The starting design is a nanobody modelled against an ACT domain-containing protein from an unclassified Marinobacter.

Target: MSQPTAQEYQIDCQMTSEPAALERLCQVVRVRGFEVTDVNASLRDQQWRIALTVRGSRSVEMLRKQLEKLHTVERVIADAALRVTQRSA

Starting nanobody: QVQLQESGGGLVQAGSSLRLACAATGSISGLSSLGWYRQAPGKQRGMVAIINSDGLRLYADSVKGRFTISRDNAKNTVYLQMNSLKPEDTATYYCHALSSSYYGYDISFPQYWGQGTQVTVSS

Predicted structure:
């Protein structure tokens, strides 16, 4: 039997900027068994635009569905695993 | 319950530095984040800096490069080093914590606030 290999995913969220919104987003990721390896957030017109890089071996689609349940989250997109390759930078 | 107590605020000239401290007591082993928010009169409370339990730090764009958040786990204290202060940094600064624990449903984690400390930056 093969073991699942941890993959990296990019998750893009659009959400309201109320207090604790970003912290709760990250905590849901952790509770669902993913590690948050990077966060980029920008605030435009009282809306957070958040790009998370997460790593895990569980279903990213199930994670995406859990993030959508947060009342602050208007939209969540989880891209399929970007192959872990050397990036220029 | 978690209790948060801020200190280190004051009145300073633009360009000065201040260091805020927030001591956490109570059920503190279960916190997933500690951080700082600020609120100027007539504005909503906004995130300044967060340090997550996995060590990631996040800053509002307006303070990047000037403010540094750090944590002393032995003292259960989070610090905000504020350099190159500007008049627009004038606000009440609140310590904030988020619980790592949840009860019942997964999507609500308790949060905790300090009483606030005033930072006033004069031109």

Numbering runs sequentially along each chain, not by an antibody scheme, and residues are the nanobody's unless marked as the target's. CDR3 lies along the target helix carrying E23, R24, Q27 and V31, while CDR2 reaches across it to target strand residues V36 and V39. Framework Y37 and CDR3 H96 both hydrogen-bond to target E23.

All structures and effects on binding are computed rather than measured. Each mutant is compared with its parent, the best design so far.

## Mutant 1

Problem: Is predicted binding impaired by S32E, N52H and D106E?

Solution: Yes, severely, and no reliable pose emerges. In the parent, CDR1 S32 hydrogen-bonds to target Q27, CDR2 N52 rests on target R30, and D106 has no steady partner. Larger side chains may crowd the helix, but no edit is isolated.

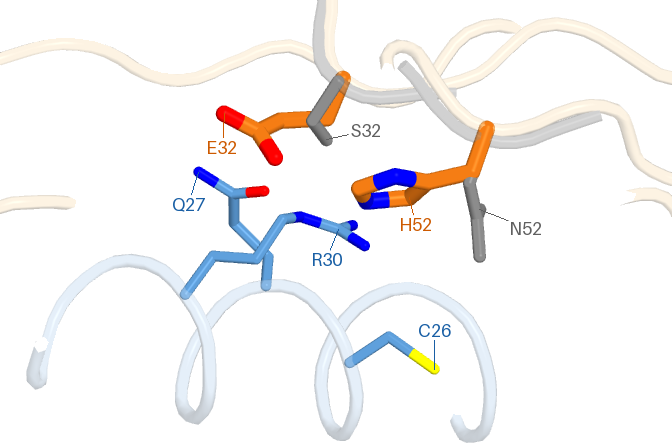
N52H and S32E on the parent's pose near target C26, Q27 and R30, with old side chains gray, new ones orange and target residues blue. The close-ups each come from a single predicted structure, whose polar contacts are dashed; the text follows the consensus of the predictions, so the two can differ.

## Mutant 2

Problem: Does the L56I, L58F, Y102N, I107A mutant enhance predicted binding?

Solution: No, it reduces it. I56 keeps target V36 and T37, and F58 adds target A41 and W48. In CDR3, however, N102 only grazes target V31 and A107 loses target K69 and L70. The lost hydrophobic packing may outweigh the new contacts.

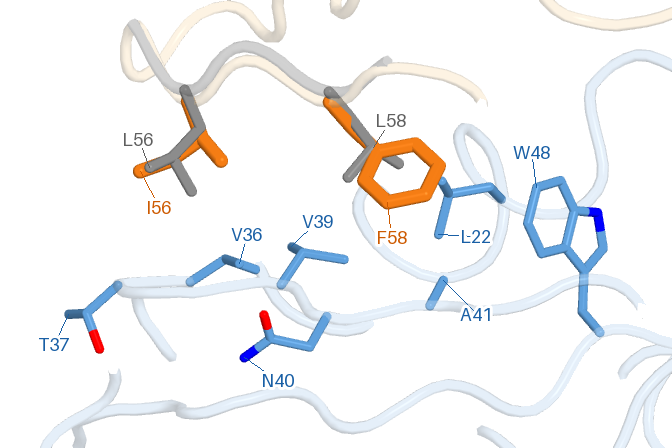
L58F and L56I with target L22, V36, T37, V39, A41 and W48.

## Mutant 3

Problem: In the model, do I50V, N52A, L58D and Q111L tighten or loosen the complex?

Solution: They loosen it greatly, leaving its pose uncertain. Parent I50 and L58 both cover target L22. Shortening one and charging the other plausibly spoils this hydrophobic patch, though the other edits may contribute.

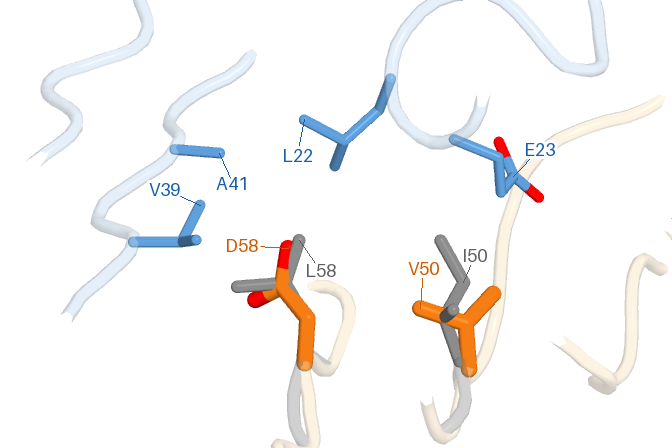
L58D and I50V on the parent's pose near target L22, E23 and V39.

## Mutant 4

Problem: Comment on whether Y105D favours or disfavours binding.

Solution: It favours predicted binding and is carried forward. CDR3 Y105 has no steady contact, whereas D105 brushes target R32, suggesting charge attraction. The interface also shifts: S100 replaces S32 as a side-chain hydrogen-bond partner of target Q27, F109 trades its backbone bond to target R24 for packing, N52 leaves target R30, and Q111 settles on target A20.

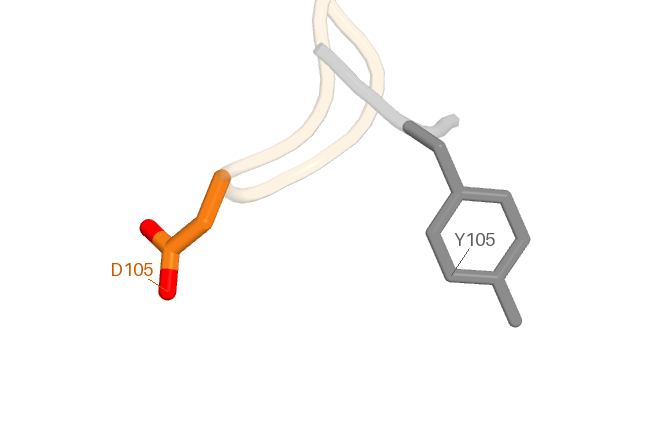
Y105D with the old binder laid onto the new pose, and no target residue close enough to draw.

## Mutant 5

Problem: Should we worry that I50K, Y102L and I107D might wreck binding?

Solution: Yes, predicted binding is far worse, with no dependable pose. Lysine puts charge where I50 packs against target L22 and E23, while the other edits alter the hydrophobic cover of target V31. Either could be costly.

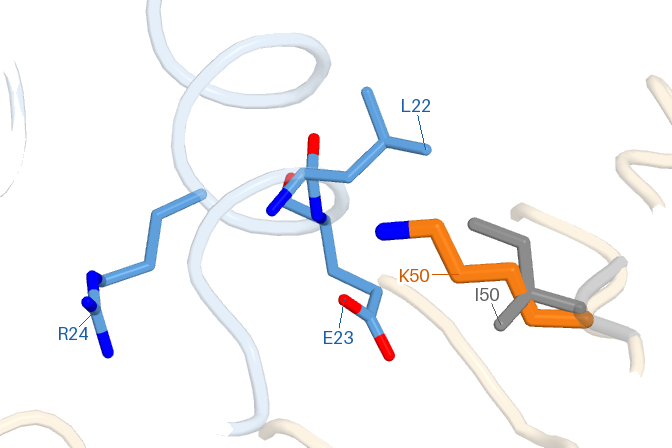
I50K on the parent's pose near target L22, E23 and R24.

## Mutant 6

Problem: How would you describe the impact of L56I, H96N, L98I and S100D?

Solution: Strongly negative in the model, which cannot place the nanobody reliably. Parent H96 and S100 hydrogen-bond to target E23 and Q27, with L98 packed between them. Changing all three probably disrupts CDR3's fit along the helix.

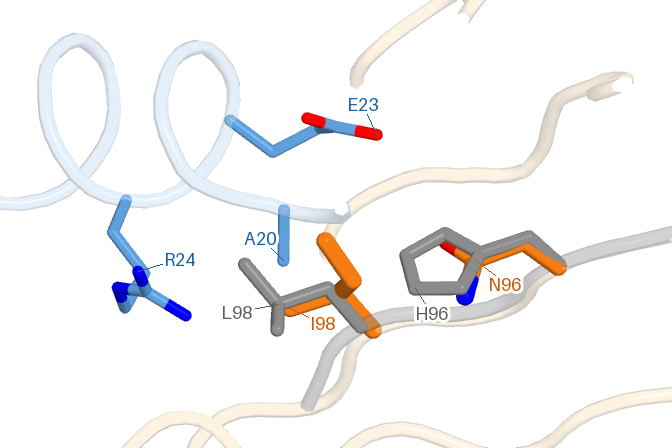
L98I and H96N on the parent's pose near target A20, E23 and R24.

## Mutant 7

Problem: Is predicted binding impaired by I50R, N52W, H96V and F109A?

Solution: Yes, greatly, and the pose becomes uncertain. Valine cannot supply H96's hydrogen bond to target E23, alanine removes the ring lying on target R24 and Q27, and CDR2 gains bulk and charge. Their separate costs are unknown.

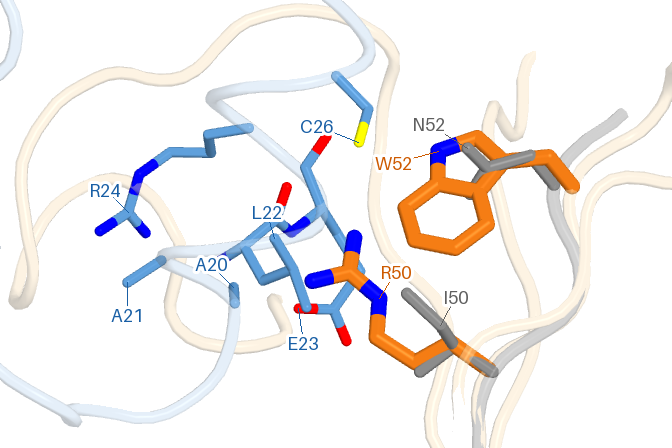
N52W and I50R on the parent's pose near target L22, E23 and C26.

## Mutant 8

Problem: Do I50L, F109V and Q111P enhance predicted binding?

Solution: No, it falls sharply, without a trustworthy pose. Leucine reshapes the contact with target L22, valine has less reach than F109 toward target R24 and Q27, and proline constrains the backbone near target A20. Keeping side chains hydrophobic seems insufficient.

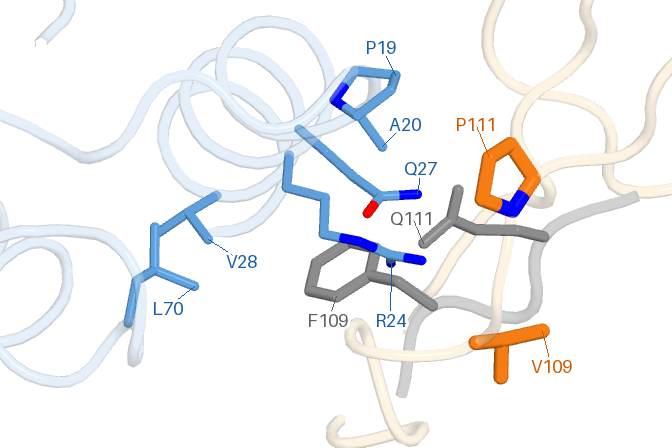
F109V and Q111P with target A20, R24, Q27 and V28.

## Mutant 9

Problem: Does S53I tighten or loosen the modelled complex?

Solution: Neither, so the parent stays. CDR2 S53 skims target R30, whereas isoleucine packs against it. Meanwhile L58 loses target L22, perhaps cancelling the gain.

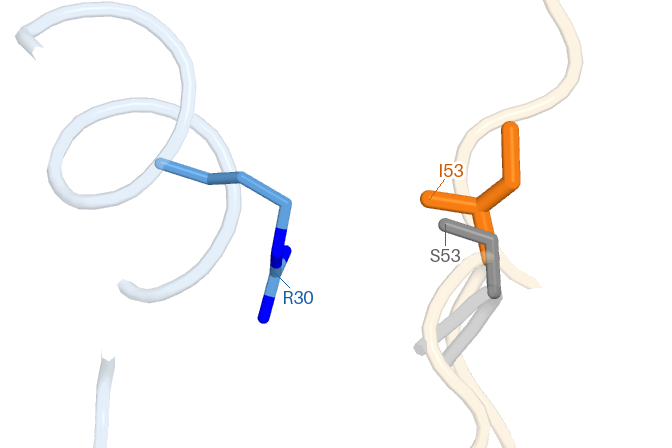
S53I with target R30.

## Mutant 10

Problem: Comment on whether S32N, S33Q, L98A and Y102L favour or disfavour binding.

Solution: They strongly disfavour predicted binding, and no clear pose remains. Two CDR1 serines grow beside target Q27 and E23, while CDR3 shrinks against target E23, R24 and V31. Crowding and lost packing are both plausible.

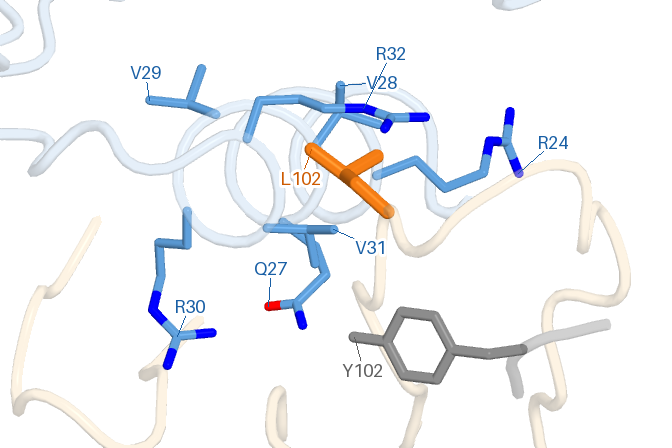
Y102L on the parent's pose near target Q27, R30 and V31.

## Mutant 11

Problem: Should we worry about L98V?

Solution: Yes, binding is predicted to worsen. Leucine spans target E23 and R24, but the shorter valine meets target A20 and E23 instead. Y37 also stops packing on target E23. Leucine's length and shape appear to suit this stretch of helix.

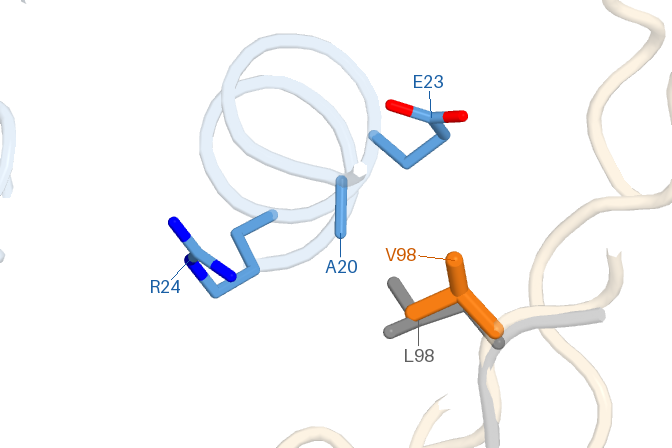
L98V with target A20, E23 and R24.

## Mutant 12

Problem: What is the impact of S100N on binding?

Solution: Strongly negative, by prediction. Serine hydrogen-bonds to target Q27, while asparagine hardly reaches it. Although both are polar, the bond probably depends on the placement of serine's small hydroxyl.

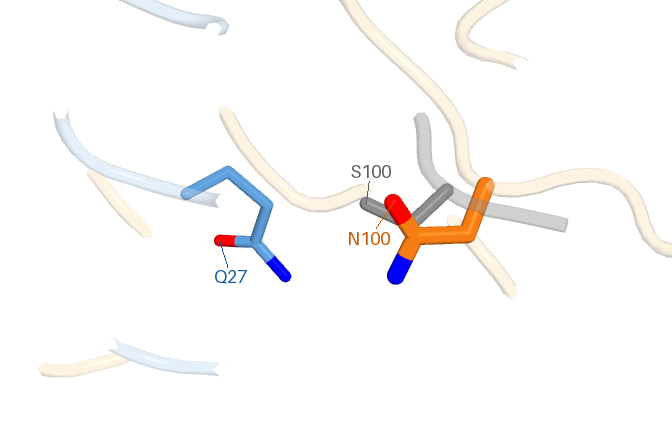
S100N with target Q27.

## Mutant 13

Problem: Is predicted binding impaired by D54N, L58F, Y102N and Q111L?

Solution: Yes, badly. N102 loses target V31, and F58 exchanges target V39 for A41. N54 still grazes target R30, and L111 keeps target A20. Mutant 2 shares L58F and Y102N, casting suspicion on the pair without separating them.

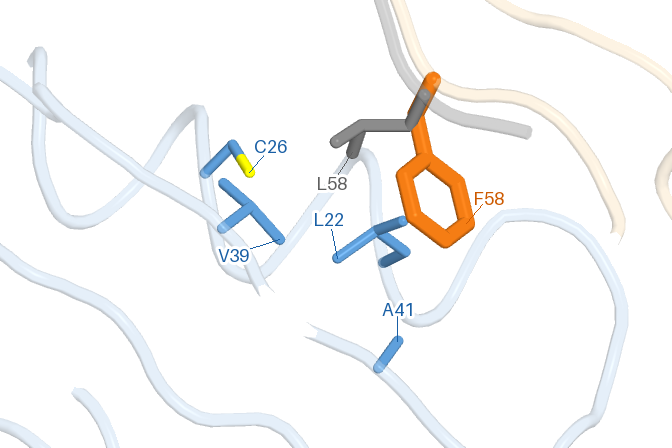
L58F with target L22, V39 and A41.

## Mutant 14

Problem: Do S53I, D54T and S101R enhance predicted binding?

Solution: Yes, and all three are carried forward. I53 and T54 pack on target R30, which their predecessors only brush, although Y37 loses its packing on target E23. R101 has no steady contact. Since S53I alone is neutral, the gain apparently needs at least one of the other edits.

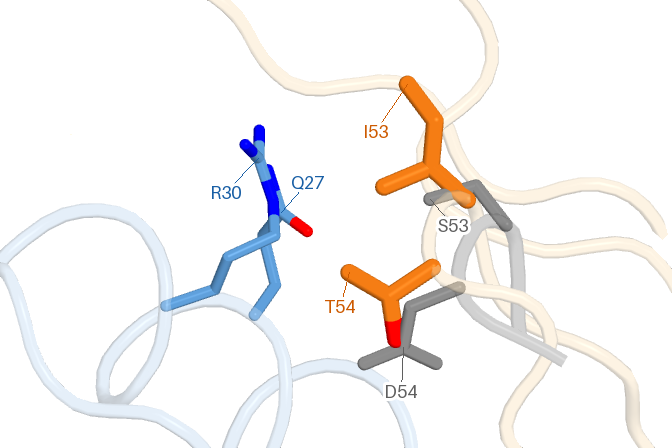
S53I and D54T with target Q27 and R30.

## Mutant 15

Problem: Do L98H, D105W, F109E and Q111Y tighten or loosen the modelled complex?

Solution: They loosen it greatly, leaving no credible pose. Glutamate replaces the ring covering target R24, Q27 and V28, and histidine replaces the packed L98. Tryptophan removes the negative charge beside target R32, to which parent D105 makes a backbone hydrogen bond. Any of these could contribute.

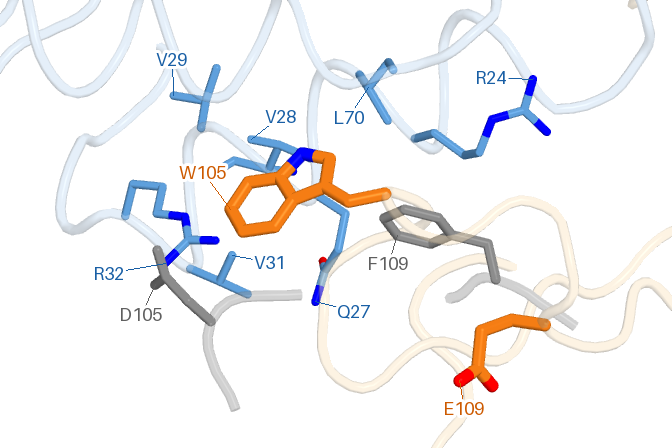
D105W and F109E on the parent's pose near target R24, Q27, V28 and R32.

## Mutant 16

Problem: Comment on whether I28T, S32A and N52L favour or disfavour binding.

Solution: They do neither in the model, so the parent stays. Position 28 has no steady contact either way, and A32 packs on target Q27 as serine does. L52 turns a glancing contact with target C26 into packing, perhaps offset by T54 losing its packing on target R30.

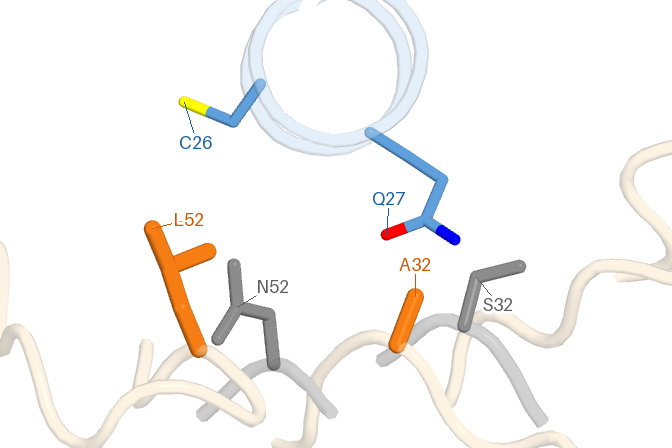
S32A and N52L with target C26 and Q27.

## Mutant 17

Problem: Should we worry about S32A, N52L, L58I and Q111D?

Solution: No, predicted binding improves, and all four are kept. A32 and L52 behave as in mutant 16, and T54 again stops packing on target R30. I58 retains target L22 and V39, while D111 eases off target A20. Packing improves for Y37 on target E23, I50 on target L22 and L56 on target T37. Comparison with mutant 16 points toward L58I or Q111D, but isolates neither.

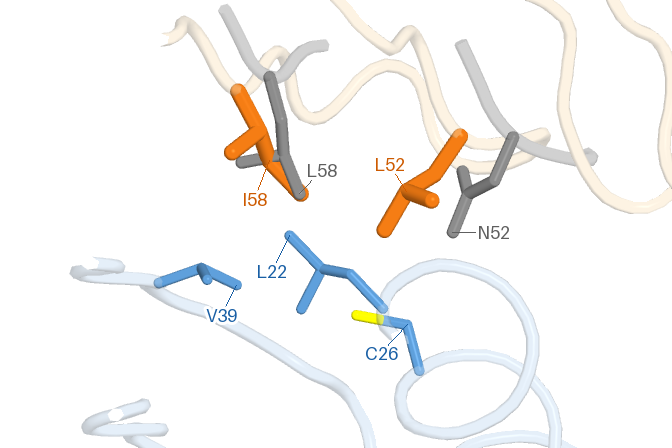
L58I and N52L with target L22, C26 and V39.

## What the target wants

Mutant 17 is the best design overall, predicted to bind far better than the start and with a confidently modelled interface.

Final nanobody: QVQLQESGGGLVQAGSSLRLACAATGSISGLASLGWYRQAPGKQRGMVAIILITGLRIYADSVKGRFTISRDNAKNTVYLQMNSLKPEDTATYYCHALSSRYYGDDISFPDYWGQGTQVTVSS

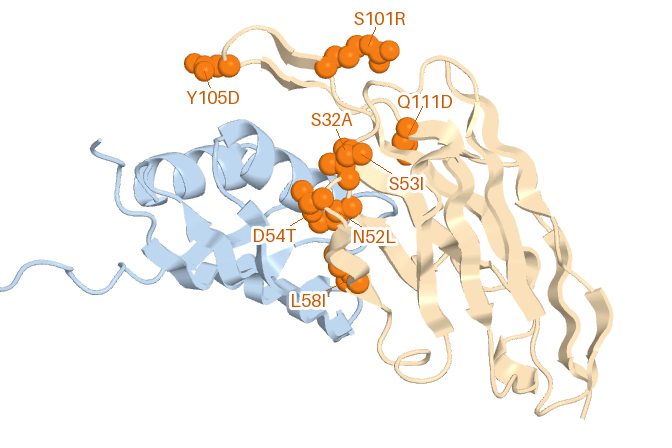
The final complex, target pale blue and nanobody pale orange, with side chains that differ from the start as orange spheres.

The predictions favour close cover of the target helix. Y37 and H96 hydrogen-bond to target E23, leucine at 98 spans target E23 and R24, and serine at 100 bonds to target Q27. Aromatic Y102 covers target V31, and F109 covers target R24, Q27, V28 and L70. Aspartate at 105 suits target R32, forming a salt bridge in the final model.

In CDR2, they favour aliphatic side chains: I50 and I58 on target L22, L52 on target C26, and L56 and I58 on the neighbouring strand. Small A32 fits beside target Q27.

The clearest edits to avoid are L98V and S100N, each unfavourable alone. Charge at 50 or 58, loss of H96, and removal of the rings at 102 or 109 also accompany poorer predictions, though only in combined edits.